# Designing a nanobody against a hemerythrin-like domain

The target is a hemerythrin-like domain-containing protein from a Chitinophagaceae bacterium: MVQVDISQLSGECSVWRETLRQHREELTNDETKLREIAGKSLSKEQLQDVEHLHNQFHIQLINIHDLKQAIKVHDRKINFEKVAFNGHANEDSYARHESLHEEYQNMLQTLEDLRSEFKEFIKST

The starting binder is a 115-residue nanobody: QVQLVESGGALVQPGGSLRLSCAASGFALSRYTTRWYRQAPGKEREWVAGMLGFADATSYEDSVKGRFTISRDDARNTVYLQMNSLKPEDTAVYYCNVKRYSDYWGQGTQVTVSS

Computed backbone of the complex, before any changes:
């Protein structure tokens, strides 16, 4: 059995949730900027770009919420198991933590790419 | 049971006006971008105008700018295309389109501009 400090895992969950919260706020601000642009006369291509970005913002705000909740539930579970199992989590919980870490890393890449796409759109308008 | 139904097509003289309607059922038009297309006999379907669902922004193909106006009535769940200063080259079947999970099209309404 691989031995991992549960307080380190819980600390990672806290960092992940805070980083996702910051990205949620950034997307919310970007959505506001997008709506201001969407109040203007647009070219055909701009209308398509605004529609795409708006759809992506909506999708990713939902995905951020869902991942934050999954991490929260996981963090509660590992802290309960720390008490119940003398400082160790269930094997399934260690595996879940690694899976959430991968989801988190993929989410960050998606959010960075989306924000870069938005910044390029703003710069071109 | 998503459905789009165009209406308002008619025979009109050059310089005349016509208003097309696209009534939607099964979803709210205000959530999606609505587009008007037209297809003349023997030609490919071409984009005419578009309107965002979440905002009032509109866009028009160059040959119809200043003559055609797209608008939406959310209470009736209907999009309109007001066509003024009609020309014979505007003769076509007009379609409304919404992209949700896939593209949805109405059956079209015939506009004929002829003296």
């Amino acid at each position: 059995m691989v031995q991992v400090d549960i307080s380190q895992l819980s600390g990672e969950c806290s960092v992940w949730r805070e980083t996702l919260r910051q990205h949620r706020e950034e997307l919310t601000n970007d959505e506001t900027k997008l709506r201001e642009i969407a109040g203007k006369s647009l070219s055909k291509e701009q209308l398509q770009d605004v529609e795409h970005l708006h759809n992506q913002f909506h999708i990713q705000l939902i995905n951020i919420h869902d991942l934050k909740q999954a991490i929260k539930v996981h963090d509660r579970k590992i802290n309960f198991e720390k008490v119940a199992f003398n400082g160790h989590a269930n094997e399934d919980s260690y595996a879940r933590h690694e899976s959430l870490h991968e989801e988190y890393q993929n989410m960050l890449q998606t959010l960075e790419d989306l924000r870069s796409e938005f910044k390029e759109f703003i710069k071109s308008t | 049971q998503v459905q789009l139904v165009e209406s308002g097509g008619a025979l009109v003289q050059p310089g005349g006006s016509l208003r097309l309607s696209c009534a939607a059922s099964g979803f709210a038009l205000s959530r999606y971008t609505t587009r008007w297309y037209r297809q003349a006999p023997g030609k490919e379907r071409e984009w005419v105008a578009g309107m965002l669902g979440f905002a009032d922004a509109t866009s028009y193909e160059d040959s119809v700018k200043g003559r055609f106006t797209i608008s939406r009535d959310d209470a009736r769940n209907t999009v309109y295309l007001q066509m003024n200063s009609l020309k014979p080259e505007d003769t076509a079947v007009y379609y409304c389109n919404v992209k949700r999970y896939s593209d949805y099209w109405g059956q079209g309404t015939q506009v004929t501009v002829s003296s």

The site spans two helical stretches of the target and the loop between them. L34, R35, A38 and G39 lie on the first, K40, S41, L42 and S43 form the loop, and K44, L47, Q48, V50, E51 and H54 lie on the second. Numbering is sequential along each chain and follows no antibody scheme.

None of these binders has been made or tested, so structures and binding effects alike are predictions. Each trial mutates the incumbent, the best binder so far, which stays unless a variant beats it.

## 1. G50I

The G50I variant is predicted to associate less readily than the starting design. A branched side chain replaces a CDR2 glycine, but neither design docks convincingly, so contacts cannot explain the loss.

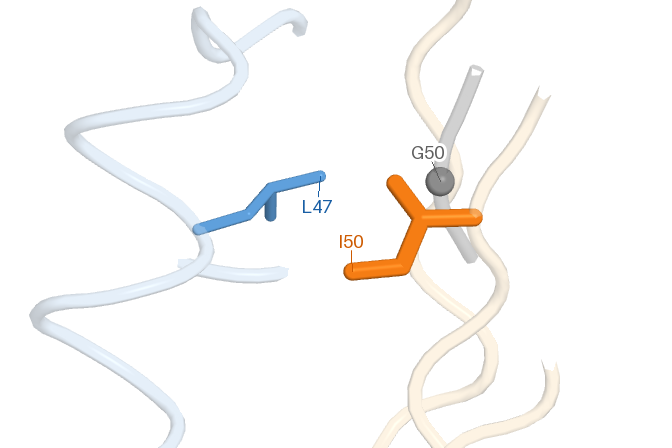
G50I near target L47, with the old side chain gray, the new one orange and target residues blue. The close-ups each come from a single predicted structure, whose polar contacts are dashed; the text follows the consensus of the predictions, so the two can differ.

## 2. A55G/D103E

Predicted binding under A55G/D103E is impaired. CDR2 loses a methyl group and a CDR3 acid grows longer, again with no reliable complex to interpret.

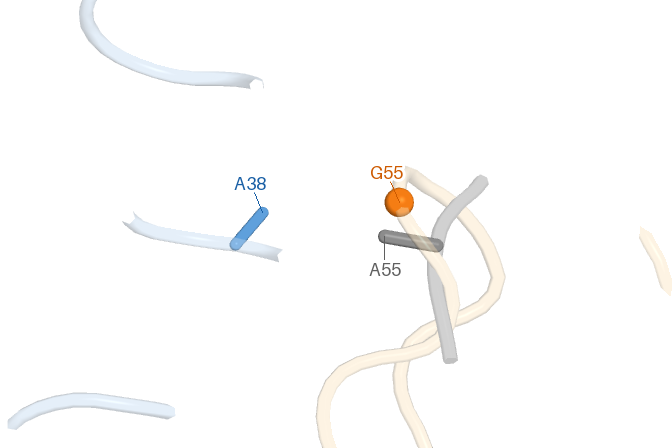
A55G beside target A38.

## 3. S59A/Y101L

Modelled binding with S59A/Y101L improves, and both mutations are carried forward. A defined pose emerges, with A59 of CDR2 against target S43 and L47, while L101 of CDR3 makes no lasting contact. Dropping a hydroxyl beside a leucine plausibly helps, but neither mutation is tested alone.

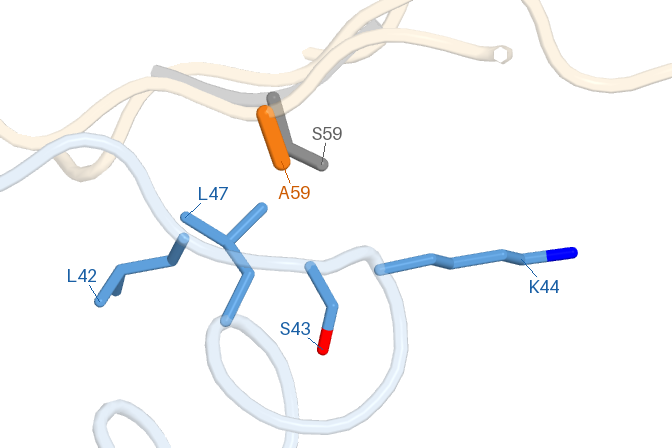
S59A with target L42, S43, K44 and L47.

## 4. A57I/T58S

A57I/T58S is expected to make the nanobody bind far worse. In the incumbent, A57 and T58 of CDR2 form backbone-to-backbone hydrogen bonds with target A38 and L42, respectively, and A57 rests against both. The variant has no dependable pose, perhaps because isoleucine holds the backbones apart, though T58S may contribute.

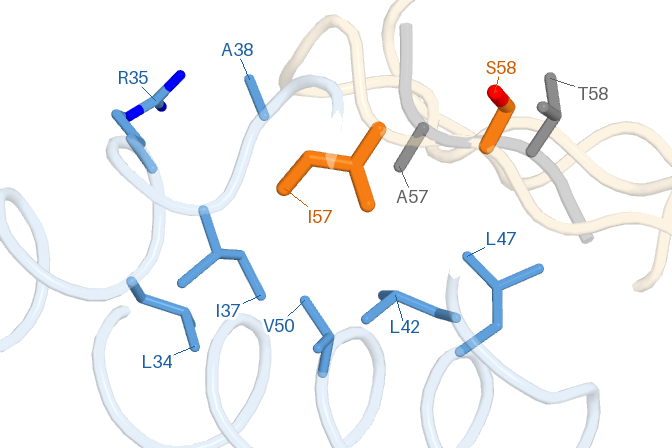
A57I/T58S among target residues including A38 and L42.

## 5. G50L/L52W

The G50L/L52W variant is computed to associate far less readily than the incumbent. In CDR2, G50 only grazes target L47, while L52 lies against target L47 and V50. Enlarging both leaves the docking uncertain, which suggests overcrowding.

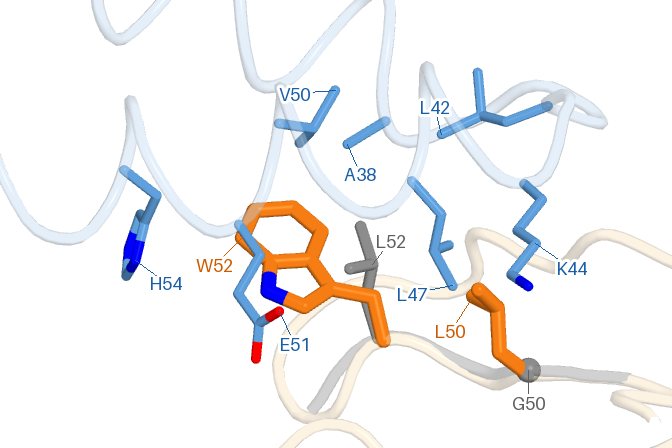
G50L/L52W laid onto the earlier pose, near target L42, L47, V50 and E51.

## 6. M51W/L52P

Predicted binding under M51W/L52P is severely impaired. Before the change, M51 of CDR2 brushes target L47 and L52 covers target L47 and V50; afterwards the nanobody cannot be placed reliably. Tryptophan's bulk, proline's backbone constraint or their combination could be responsible.

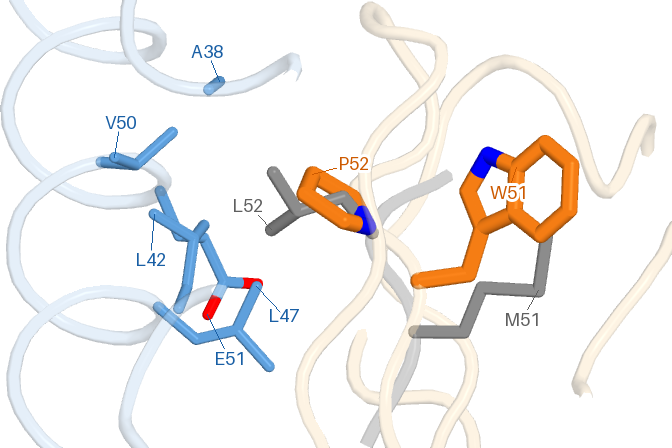
M51W/L52P with target A38, L42, L47, V50 and E51.

## 7. A57G

Modelled binding with A57G improves greatly, giving a new incumbent. G57 gives up alanine's packing against target A38 and L42 but keeps the backbone hydrogen bond to A38. Meanwhile binder T33 gains contact with target L47, and binder L52 with target A38. Removing the methyl seems to let the surrounding surface settle closer.

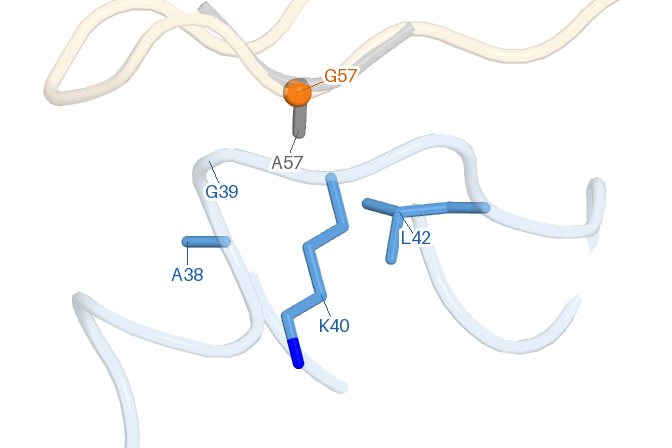
A57G beside target A38, G39, K40 and L42.

## 8. F54H

F54H is expected to make the nanobody bind far worse. F54 of CDR2 nestles among target R35, A38, V50 and H54, with a backbone hydrogen bond to that arginine. Histidine yields no clear pose, suggesting that a smaller, polar ring serves this patch poorly.

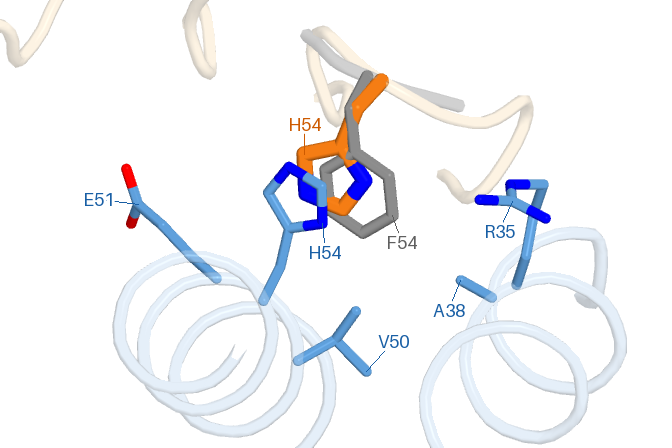
Binder F54H with target R35, A38, V50, E51 and H54.

## 9. F54P

The F54P variant is predicted to associate far less readily than the incumbent. Proline removes the aromatic ring that spans both target helices and may distort the backbone bonded to target R35. The docking again becomes uncertain.

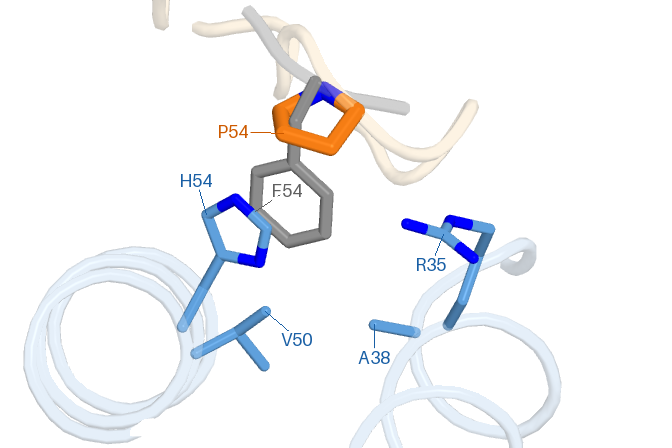
F54P facing target R35, A38, V50 and H54.

## 10. T33S/L52Q

Computed binding under T33S/L52Q is severely impaired. T33 of CDR1 touches target L47 and hydrogen-bonds to target E51, while L52 contacts target A38, L42, L47, V50 and E51. Both replacements are more polar, a plausible reason why the variant fails to settle on this largely nonpolar patch.

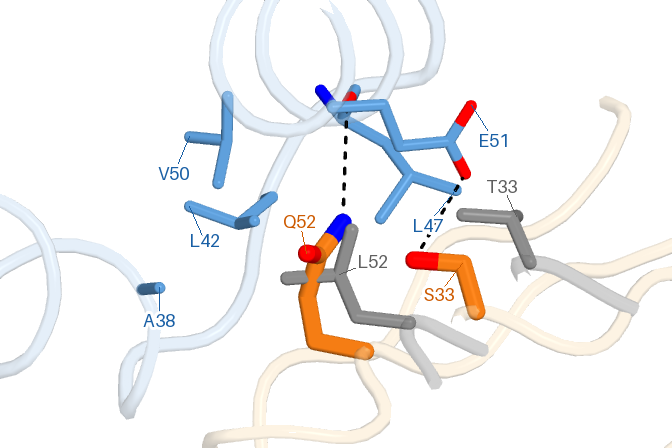
T33S/L52Q with target A38, L42, L47, V50 and E51.

## 11. A55V/G57A

Modelled binding with A55V/G57A worsens. V55 reaches target R35 as well as A38, but A57 trades the hydrogen bond to target A38 for contact with target L42. Binder T33 loses its packing against target L47, and binder L52 and F54 lose theirs against target A38, as though the added bulk props the interface open.

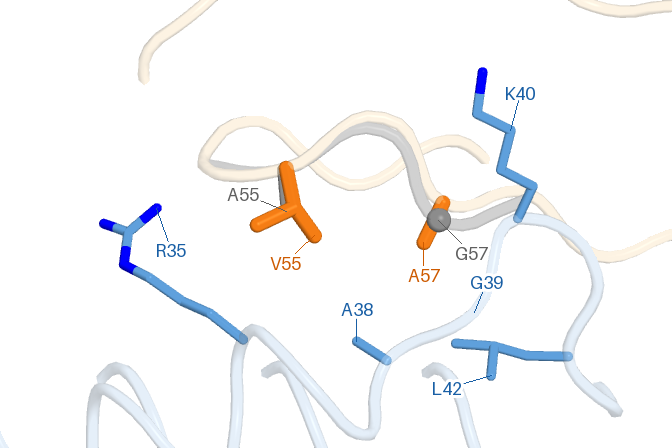
A55V/G57A with target R35, A38, G39, K40 and L42.

## 12. R31S/G57A

R31S/G57A is expected to make the nanobody bind far worse. CDR1 position 31 makes no persistent contact either way. A57 keeps its backbone bond and touches target A38 and L42, but binder T33 and L52 lose their packing against target L47 and A38, respectively. This reverses trial 7, so the methyl probably explains much of the loss.

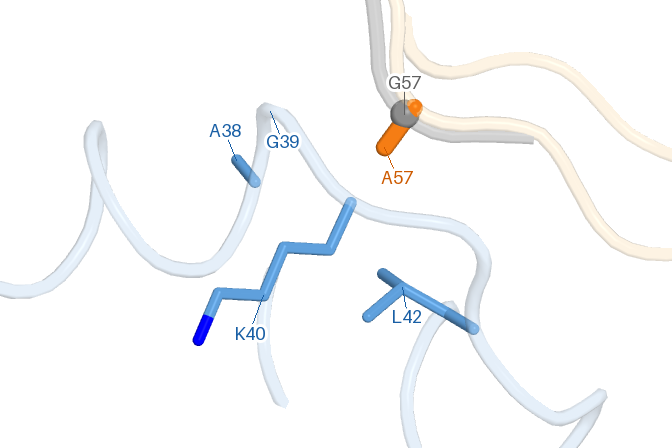
G57A beside target A38, G39, K40 and L42.

## 13. G57H

The G57H variant is predicted to associate far less readily than the incumbent. No convincing pose survives, presumably because a ring cannot fit where glycine's backbone meets that of target A38.

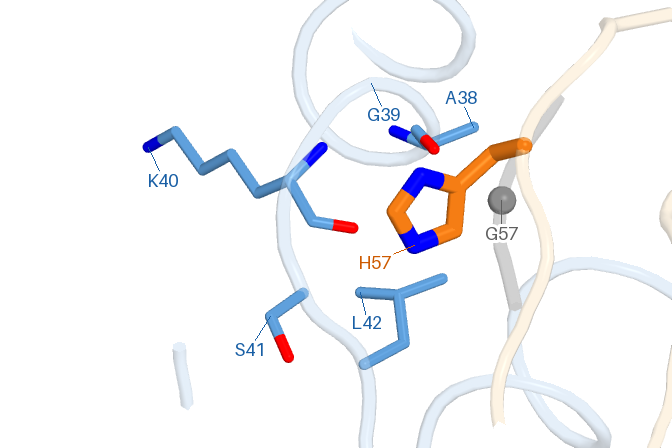
G57H against target A38 through L42.

## 14. A59L

Predicted binding under A59L is severely impaired. A59 sits against target L42 and L47, and leucine leaves the complex ill defined. Its chemistry suits those neighbours, so size is the likely problem.

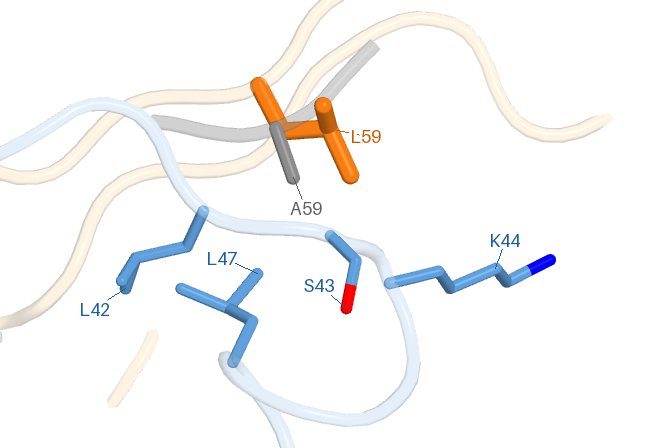
A59L with target L42, S43, K44 and L47.

## 15. F54S

Modelled binding with F54S worsens sharply. Serine offers little to replace the ring's contacts with target R35, A38, V50 and H54, and the pose becomes unreliable. All three replacements point to a need for a large nonpolar surface here.

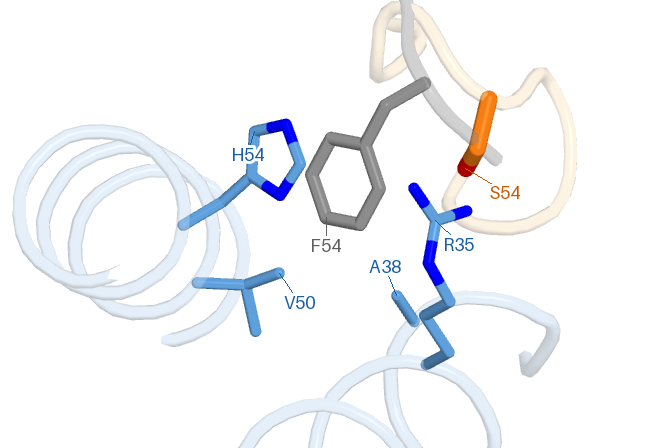
F54S laid onto the earlier pose, with target R35, A38, V50 and H54.

## 16. G57D

G57D is expected to make the nanobody bind far worse. The pose that joins G57 to target A38 gives way to uncertain docking. Since alanine and histidine also fare poorly, lack of room is a simpler explanation than charge.

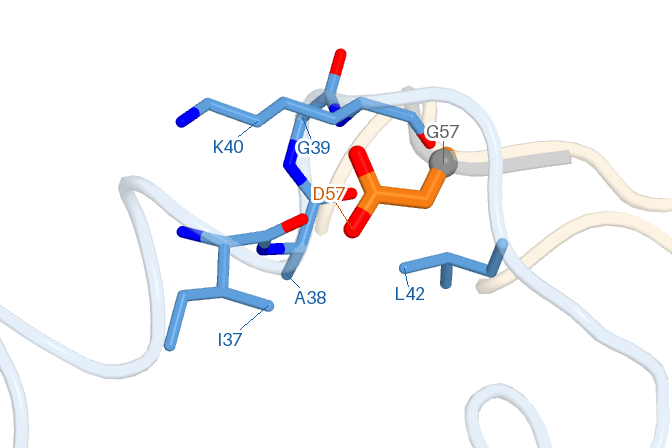
G57D laid onto the earlier pose, with target I37, A38, G39, K40 and L42.

## 17. T58Q

The T58Q variant is computed to associate about as readily as the incumbent, which stays. Q58 retains the hydrogen bond to target L42, and because that bond joins two backbones, the side chain probably matters little.

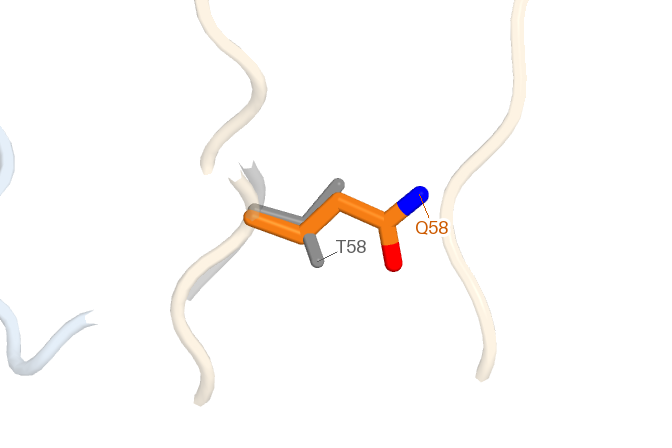
T58Q, with no target residue close enough to draw.

## 18. L52P

Predicted binding under L52P is improved, and the mutation is kept. P52 holds target L42 and L47 but gives up A38, V50 and E51. Binder T33 loses its hydrogen bond to target E51, while binder F54 gains target L34. The contacts alone do not explain the gain; proline may stiffen CDR2 in a useful shape. Trial 6 also carried W51 and A57, either of which might account for its opposite result.

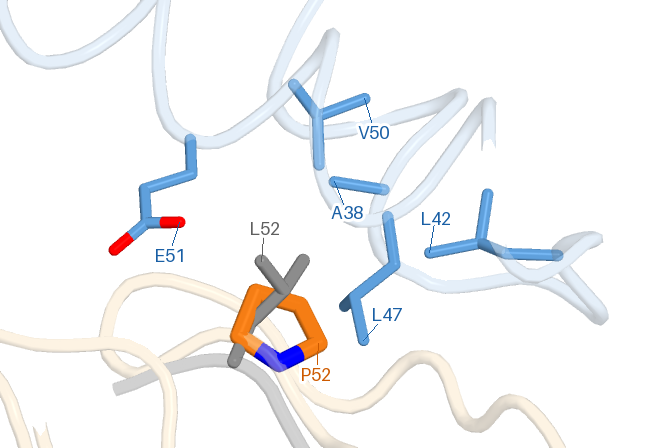
L52P with target A38, L42, L47, V50 and E51.

## 19. K99R

Modelled binding with K99R holds about level, so the incumbent remains. Either basic side chain at this CDR3 position only skims target E51, consistent with a peripheral role.

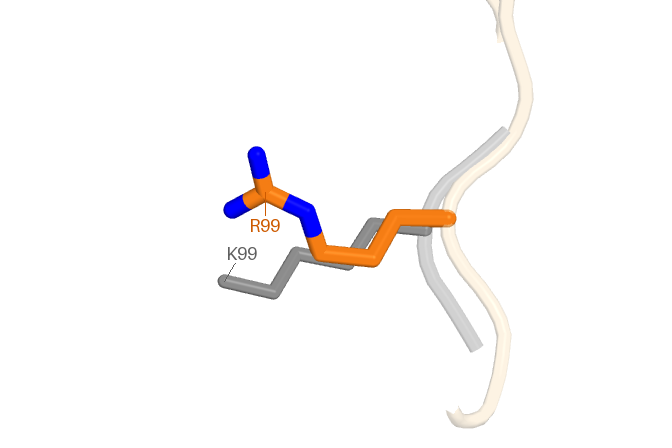
K99R, with no target residue near enough to show.

## What this target wants from a binder

The best design carries L52P/A57G/S59A/Y101L and is predicted to bind far better than the start: QVQLVESGGALVQPGGSLRLSCAASGFALSRYTTRWYRQAPGKEREWVAGMPGFADGTAYEDSVKGRFTISRDDARNTVYLQMNSLKPEDTAVYYCNVKRLSDYWGQGTQVTVSS

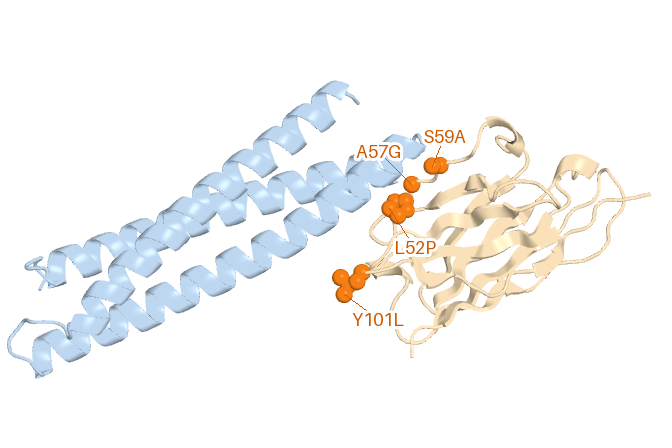
The final complex, with the target pale blue, the binder pale orange and side chains that differ from the start as orange spheres.

The interface is modelled with moderate confidence, and CDR2 carries most of it. F54 lies among target L34, R35, A38, V50 and H54, A55 touches target A38, and P52 and A59 both meet target L42 and L47. G57 and T58 bond to the backbones of target A38 and L42. Outside CDR2, T33 rests against target L47 and E51, the binder's own R35 forms a salt bridge with target E51, and framework W47 leans on target K44. No trial probes those last two binder residues.

The predictions favor a close-fitting CDR2 with one large hydrophobic anchor: phenylalanine at 54, glycine at 57, a small nonpolar alanine at 59 and, in that setting, proline at 52. Position 58 accepts threonine or glutamine, and 99 lysine or arginine. They argue against smaller or polar replacements at 54, side chains at 57 and bulk at 59. Added bulk at 50 to 52 and glutamine at 52 also look unfavorable, although that evidence comes mostly from paired mutations.